Designing an antibody against a Sporomusaceae heavy-metal-associated domain

The surface this antibody covered was centred on a small, exposed loop and the start of the helix after it, where the target's paired cysteines sit. Neighbouring loops added greasy side chains, and lysines lined the rim. The target was a heavy-metal-associated domain-containing protein from Sporomusaceae, possibly just one domain of the full protein.

Target: MSQQTVFTFTIEGMACNGCRSKAEKALQTVPGVALASVDLASKQARVEGNVSLPLLRQRIEDLGFTTLVQ

Starting antibody Fv: VH: QVQLVQSGPEVKKPGTSMKISCKASGFTLTNYAIQWVRQARGQRLEWIGWILPKSGITNYAQKFQERVTITRDMSTSTAYMELSSLRSEDTAVYYCAAAFEEFFAYAYWGQGTLVTVSS VL: DIQMTQSPSSLSASVGDRVTITCRASQSVDDSLNWYQQKPGRAPKLLIYAASKLQSGVPSRFSGSGSGTDFTLTISSLQPEDFATYYCQQNFSDTYTFGQGTKLEIK

Computed backbone of the complex, before any changes:
């Protein structure tokens, strides 16, 4: 069984409550994602899964948001 | 005390541009969202756009997309809205408003800026 | 864009009345709905955010309810200072929209 990896990154550009839900759903649809959550107050996305960070960031950036990695 | 102070009224000719400032006093723009709203005499409130000042990311109503630019200067805690190619229909009071980004509860409003467009 | 329709467009009421104003969205906005009061010549004042949360400093006679597409602002006992125009605004989508407003006149 593949080990799951945990990713966290910041999403900028969310100025609405539906923005959180949209970003969260976009991450949840990425193949290999087991769990995804987006918190509006902290602007943090947390993703668990067998998936690449570049793909996760691309899906968010396709929505028109900006991503930042520490 | 927390407040938003807007620049003074303007009289403009059709085809020119105007730019309104909205200065935050008693707080910094970090972690706030700013919206711009206008209201022509006797008309409803009309949303123009928002900016997230920390990142500089904006979004505009489709009606204004080709003519509006919203910016900020973080060093002075000031947001700006510029509207180009002015027409008589742009005569209105323009407001800025600020919200904490958690719920986008726009609790802070500027006093409004009357812009009059006439030949 | 999400259309916001307020009803009624205007109403008259007496001091002490219970007043109800509605706002309907063309699609679900969950609870992402603000209510504002605006008096002539003044900036809007936030009353309610997130459909039902009372803004600090707003009298408890104001309340908001609803979710999805149908929202209500209620003033439980109308006061003379409540004569104003009331607006709803959705901030569910990244393109906000206002209702057309409801003018409340005191008899």
């Amino acid at each position: 069984m593949s080990q799951q990896t945990v990713f966290t990154f910041t999403i900028e550009g969310m100025a609405c409550n539906g923005c959180r839900s949209k970003a969260e759903k976009a991450l949840q649809t990425v193949p290999g994602v087991a769990l995804a959550s987006v918190d509006l107050a902290s602007k943090q996305a947390r993703v668990e899964g067998n998936v690449s960070l570049p793909l996760l960031r691309q899906r968010i950036e396709d929505l028109g948001f900006t991503t930042l990695v520490q | 005390q927390v407040q938003l102070v807007q620049s003074g009224p303007e009289v403009k000719k059709p085809g020119t541009s105007m730019k309104i400032s909205c200065k935050a006093s008693g707080f910094t723009l970090t972690n706030y969202a700013i919206q711009w709203v206008r209201q022509a005499r006797g008309q409803r409130l009309e949303w123009i756009g928002w900016i997230l000042p920390k990142s500089g990311i904006t979004n505009y109503a489709q009606k204004f997309q080709e003519r509006v630019t919203i910016t900020r200067d973080m060093s002075t805690s000031t947001a700006y809205m510029e509207l180009s190619s002015l027409r008589s229909e742009d005569t209105a009071v323009y407001y800025c408003a600020a919200a904490f980004e958690e719920f986008f509860a726009y609790a802070y409003w500027g006093q409004g800026t009357l812009v009059t467009v006439s030949s | 864009d999400i259309q916001m329709t307020q009803s009624p467009s205007s109403l008259s009421a007496s001091v002490g009345d219970r007043v109800t104003i509605t706002c309907r969205a063309s699609q679900s906005v969950d609870d992402s709905l603000n209510w504002y009061q605006q008096k002539p010549g003044r900036a809007p004042k936030l009353l309610i955010y997130a459909a039902s949360k009372l803004q600090s400093g707003v009298p408890s006679r104001f309340s908001g309810s609803g979710s999805g597409t149908d929202f209500t602002l209620t003033i439980s006992s109308l006061q003379p200072e409540d004569f104003a125009t009331y607006y709803c605004q959705q901030n569910f989508s990244d393109t906000y929209t206002f209702g057309q407003g409801t003018k409340l006149e005191i008899k």

All structures and effects came from comparing computer predictions, and none were measured. H: and L: mark the antibody's heavy and light chains, numbered sequentially along each, while unprefixed residues belong to the target. Each variant was built on and compared with the reference, meaning the best design up to that point.

1. The variant H:I57->E/H:F104->L replaced an isoleucine in CDR-H2 that lay against E12 and G13, and a phenylalanine in CDR-H3 that covered A15, C16 and L40. Once both were in the sequence, predicted affinity was lower. No reliable bound arrangement emerged. A glutamate beside E12 may have been repelled, or leucine may have covered too little surface, but the two could not be separated.

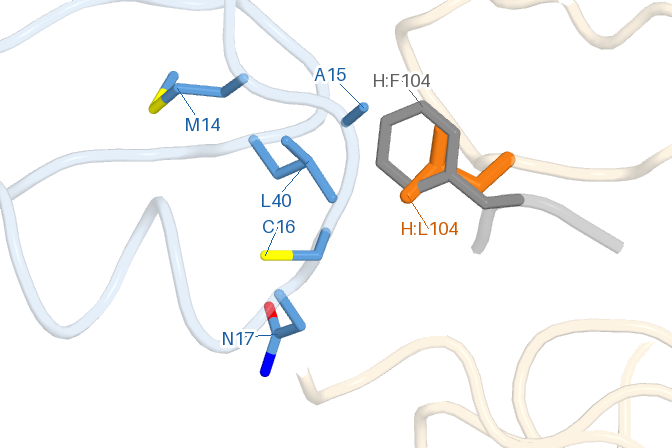
H:F104->L beside M14, A15, C16, N17 and L40, with the old side chain gray, the new one orange and the target's residues blue. These views use one predicted model apiece and draw its polar contacts as dashes; the text follows the consensus of the predictions, so the two can differ.

2. H:I57->R/H:F104->V/L:F92->L changed the same heavy-chain sites, plus a CDR-L3 phenylalanine that rested on G18 and shared a backbone hydrogen bond with it. The computed verdict for binding was impairment. The antibody could not be placed with confidence. Arginine might have suited the charge of E12, but the variant also gave up two aromatic rings, which perhaps cost more.

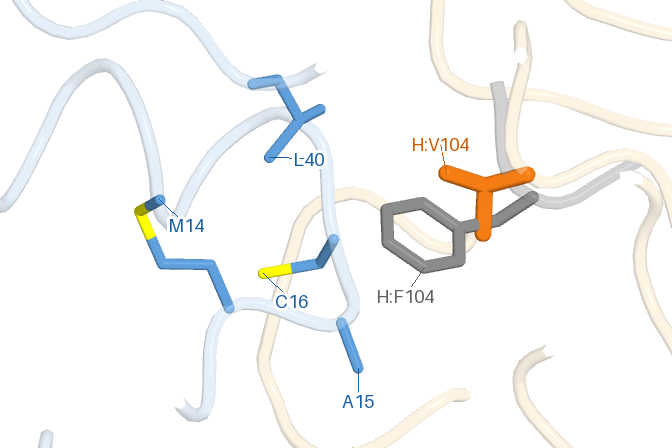
H:F104->V near M14, A15, C16 and L40, with the variant overlaid on the earlier design's pose.

3. H:E101->Y removed a CDR-H3 glutamate that formed a salt bridge with K43. Think of it as a roughly neutral substitution for predicted binding. The tyrosine leaned against K43, and contact between the ring and lysine's long side chain plausibly made up for the lost charge pair. The starting design remained the reference.

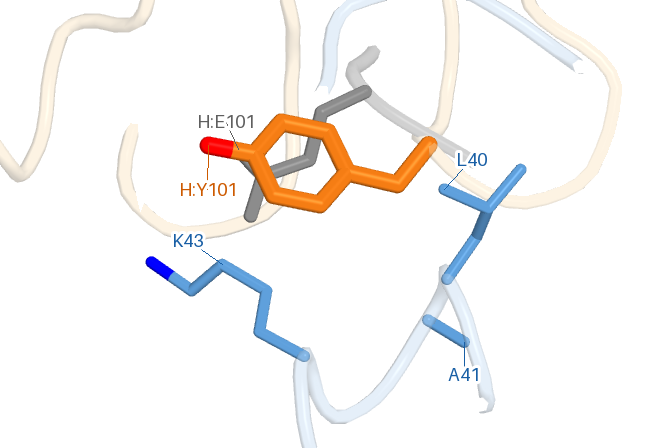
H:E101->Y beside L40, A41 and K43.

4. L:Y96->N shortened a CDR-L3 tyrosine that hydrogen-bonded to the backbone of A15. In a word, the prediction was worse. The complex had no dependable geometry. Asparagine can also donate a hydrogen bond, but it probably could not reach as far as the tyrosine hydroxyl.

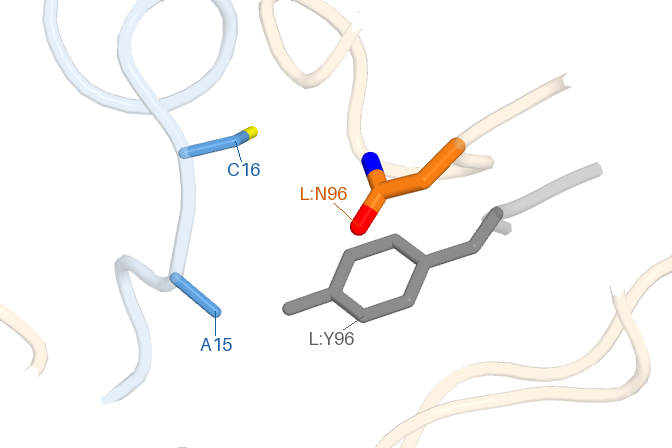
L:Y96->N near A15 and C16.

5. H:E101->S/H:F104->V/L:Y96->L altered the partner of K43, the ring over A15, C16 and L40, and the hydrogen-bond donor to A15. Here the substitutions lowered modelled binding. No trustworthy pose was found, and with all three side chains made smaller, the loss could not be pinned on any one.

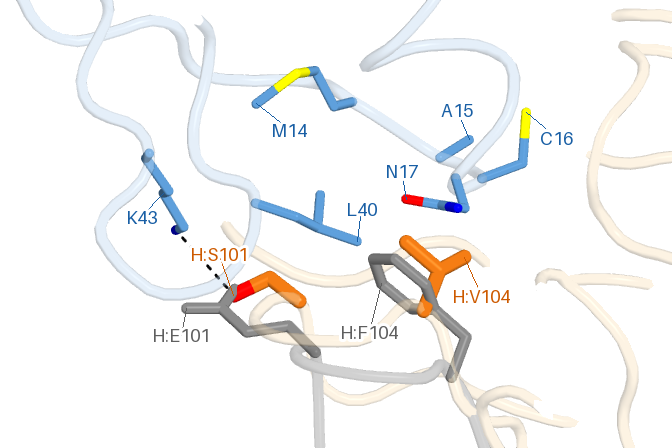
H:F104->V and H:E101->S near A15, C16, L40 and K43.

6. H:E101->R reversed the charge of the glutamate paired with K43. With arginine in the sequence, expected affinity fell. The binding mode became uncertain, but a likely explanation was that one positive side chain now faced another.

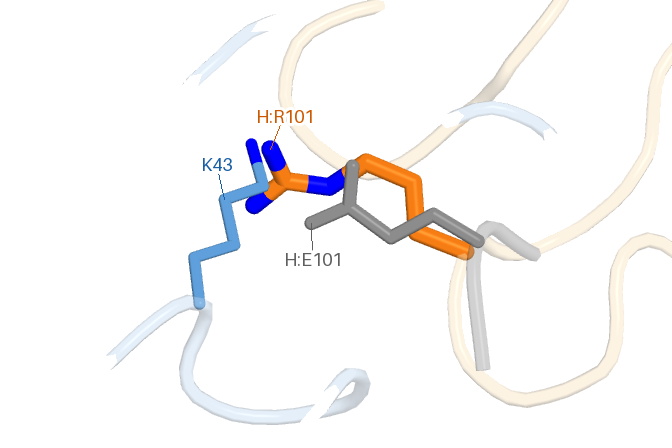
H:E101->R near K43, with the variant overlaid on the earlier design's pose.

7. H:E101->S put a small, neutral residue in place of that same salt-bridging glutamate, this time alone. The predicted verdict was impairment, and the antibody again lacked a convincing placement. Taken with the tyrosine and arginine, this suggested that K43 needed either an opposite charge or a broad, uncharged surface to lean on. Serine offered neither.

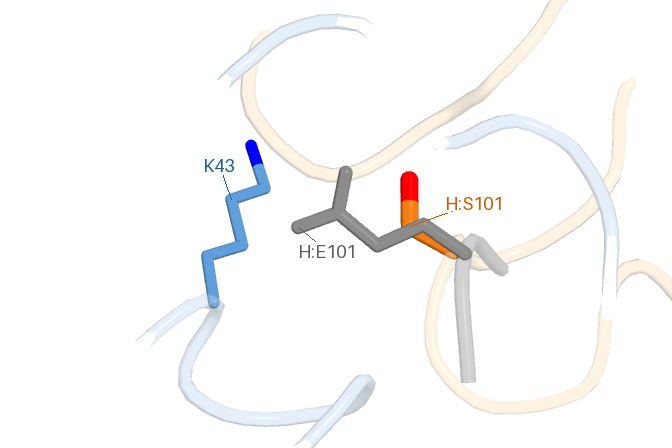
H:E101->S near K43, with the variant overlaid on the earlier design's pose.

8. H:W50->Y/H:F104->Y/L:F92->N changed three aromatics: the CDR-H2 tryptophan against A15, the phenylalanine over A15, C16 and L40, and the one on G18. The set amounted to a downgrade in computed binding. There was no settled pose to inspect. Added polar groups may have suited these close contacts poorly, though no substitution was isolated.

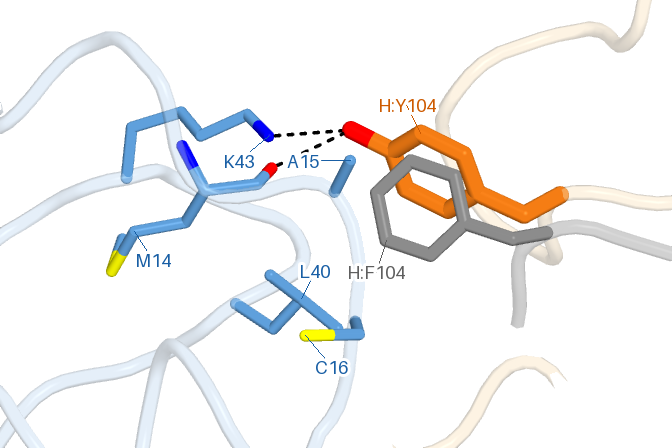
H:F104->Y near M14, A15, C16, L40 and K43.

9. H:S55->M lengthened a CDR-H2 serine that only grazed E12. The one-word summary of the prediction was better. Methionine settled against E12, although H:F104 lost its contact with C16. The longer, flexible side chain probably filled space along this strand that serine had left open, since even a glutamate has a nonpolar stem to lie against. This variant became the reference.

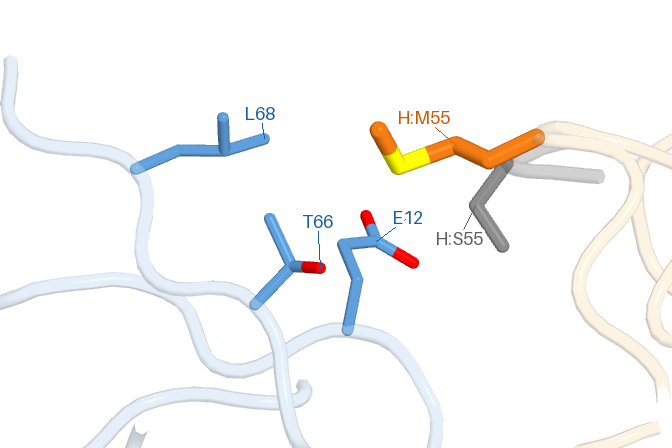
H:S55->M beside E12, T66 and L68.

10. H:L52->I/H:I57->Q/L:F92->V changed the leucine against G13 and A15, the isoleucine against E12 and G13, and the phenylalanine on G18. Together they lowered predicted binding. H:I52 kept its neighbours, and H:Q57 kept its own while adding hydrogen bonds to T66 and the E12 backbone. L:V92 retained the backbone bond to G18 but no longer rested on it. Elsewhere, H:F104 regained C16 and H:E102 lost touch with A41. The lost packing may have outweighed the new hydrogen bonds, but the contacts gave no clear explanation.

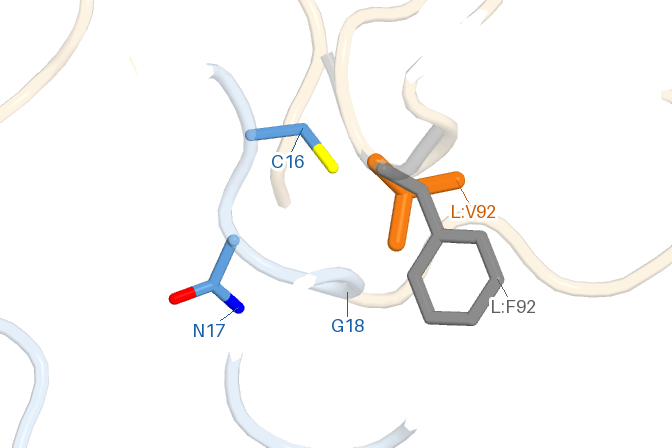
L:F92->V beside C16, N17 and G18.

11. L:F92->D/L:D94->L replaced the phenylalanine on G18 and an aspartate that merely brushed C16 and C19. Once the pair was in place, predicted affinity was higher. L:D92 gave up G18 for a salt bridge and a backbone hydrogen bond with K22, while L:L94 nestled against C19, G64 and F65. H:F104 picked up M14 and C16, L:D31 hydrogen-bonded to N17, and H:K54 was no longer close to the like-charged K43. CDR-L3 now seemed better matched to the target, with an acid facing a lysine and a greasy side chain facing a nonpolar patch. The credit could not be divided, and both substitutions entered the reference.

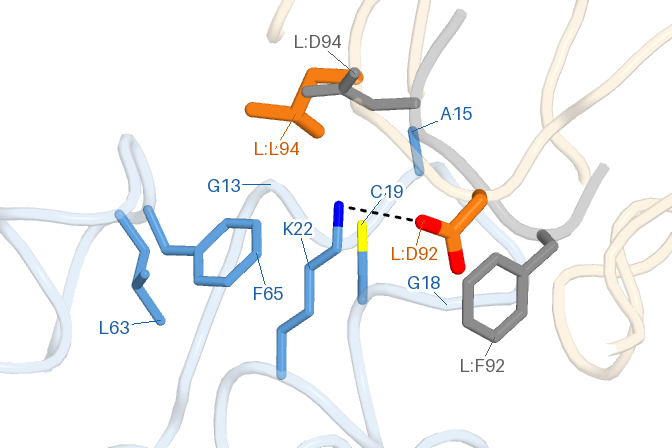
L:F92->D and L:D94->L near G18, C19, K22, L63 and F65.

12. L:N91->F/L:Y96->W enlarged an asparagine whose backbone bonded to that of N17, and the tyrosine that bonded to the A15 backbone and lay against A15 and C16. The computed verdict was severe impairment. Both hydrogen bonds survived, but L:W96 no longer contacted C16, and H:F104 lost M14. Those changes seemed modest for so large a drop, though the extra bulk may have crowded the space around the target's loop.

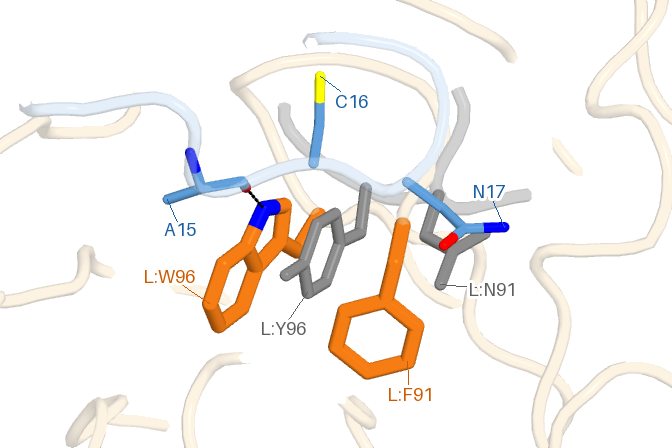
L:N91->F and L:Y96->W beside A15, C16 and N17.

13. L:D30->E/L:S93->Y/L:T95->V changed a serine that just skimmed C16 and K22, along with a CDR-L1 aspartate and a CDR-L3 threonine that had no lasting contact with the target. Think of the trio as an upgrade to predicted binding. L:E30 formed a salt bridge with K25, presumably thanks to its extra methylene, and L:Y93 lay along K22. L:V95 still made no steady contact. The new grip on the helix lysines was the likely reason, though none of the substitutions was tested alone. All three were carried into the reference.

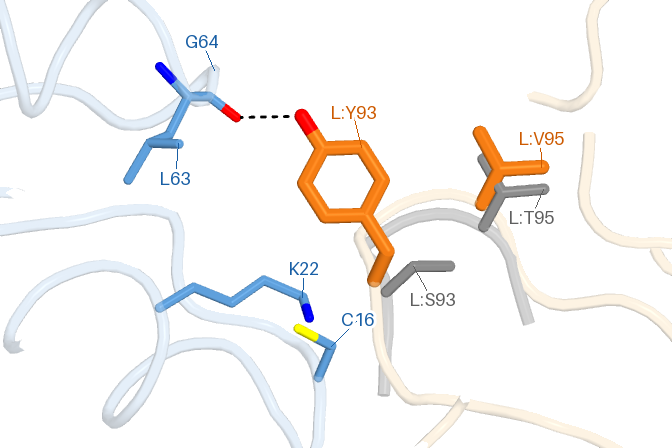
L:S93->Y and L:T95->V near C16, K22, L63 and G64.

14. L:S32->D put a charge on a CDR-L1 serine that sat against N17 and hydrogen-bonded to it. Summed up briefly, the prediction was far worse. The aspartate made no stable contact and the pose shifted. L:D31 and L:N91 lost their hydrogen bonds to N17, and L:L94 came away from G64. A larger, charged group next to L:D31 probably did not fit this snug polar site.

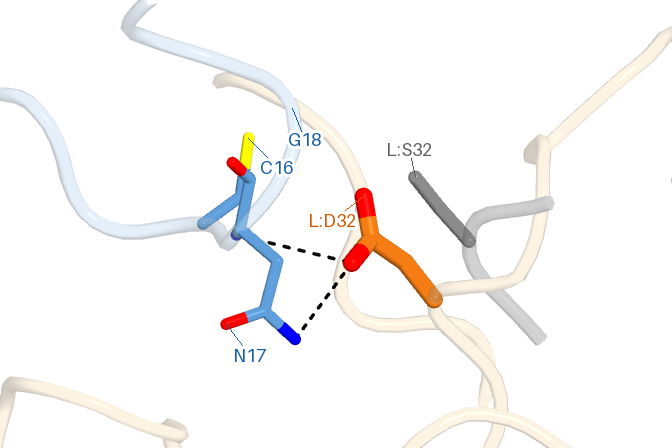
L:S32->D near C16, N17 and G18.

15. H:F104->N replaced the ring that now spanned M14, A15 and C16. Here the substitution sharply lowered modelled binding. Asparagine touched only C16, and L:L94 lost G64, although L:D92 gained a backbone bond with G18. This lone substitution suggested that the loop needed a broad hydrophobic cover, in keeping with the earlier combinations that changed H:F104.

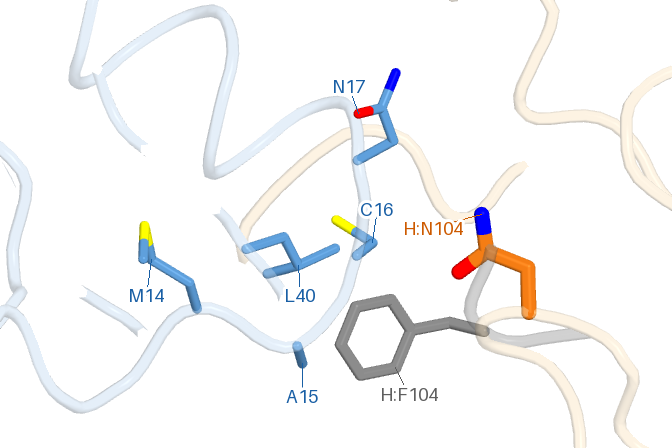
H:F104->N beside M14, A15, C16, N17 and L40.

16. H:F104->P/L:D92->L replaced that same ring and the aspartate paired with K22. With both in the sequence, expected affinity was far lower. No credible bound pose remained. The variant gave up the cover over the loop and the charge facing K22, and proline may also have distorted CDR-H3.

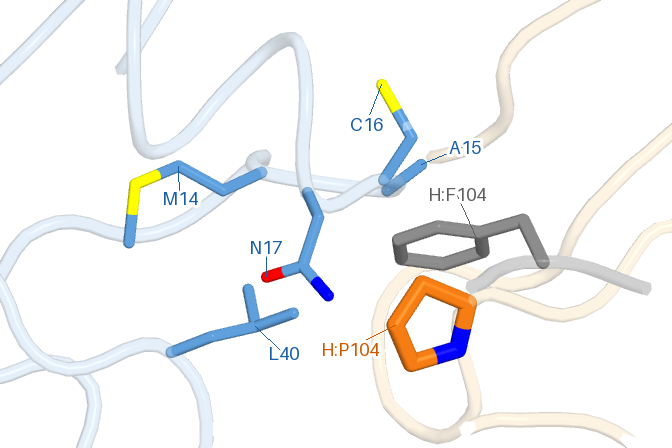
H:F104->P near M14, A15, C16, N17 and L40.

The best design was variant 13, which carried H:S55->M/L:D30->E/L:F92->D/L:S93->Y/L:D94->L/L:T95->V. It was predicted to bind far better than the starting antibody, and its interface was modelled with confidence.

Final antibody Fv: VH: QVQLVQSGPEVKKPGTSMKISCKASGFTLTNYAIQWVRQARGQRLEWIGWILPKMGITNYAQKFQERVTITRDMSTSTAYMELSSLRSEDTAVYYCAAAFEEFFAYAYWGQGTLVTVSS VL: DIQMTQSPSSLSASVGDRVTITCRASQSVEDSLNWYQQKPGRAPKLLIYAASKLQSGVPSRFSGSGSGTDFTLTISSLQPEDFATYYCQQNDYLVYTFGQGTKLEIK

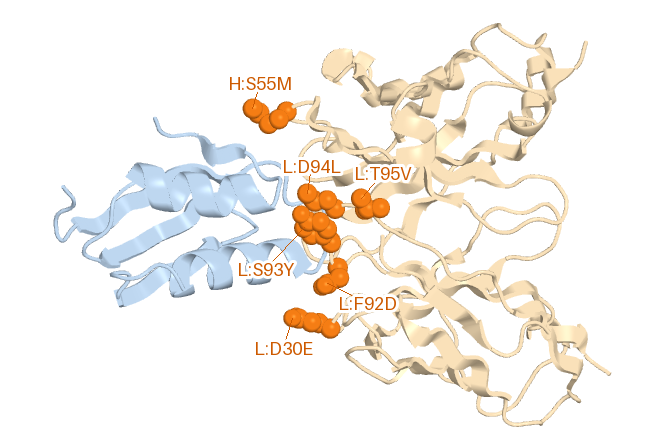
The whole final complex, with the target pale blue, the antibody pale orange and the side chains that differ from the start as orange spheres.

What the predictions favored for this target was a close, largely aromatic cradle around the loop from G13 to C16. That meant phenylalanine at H:104 and tyrosine at L:96, supported by H:W50 and H:L52. N17 called for snug polar contacts from L:S32, L:D31 and the backbone of L:N91. Further out, hydrophobic side chains suited the edges, with H:M55 and H:I57 along E12 and L:L94 against G64 and F65.

The lysines on the rim favored acids or tyrosine rings: L:E30 for K25, L:D92 and L:Y93 for K22, and glutamate or tyrosine at H:101 for K43. The predictions argued against shrinking H:F104 or L:Y96, enlarging L:N91 and L:Y96 together, placing an acid at L:32, and offering K43 a positive charge or a side chain as small as serine.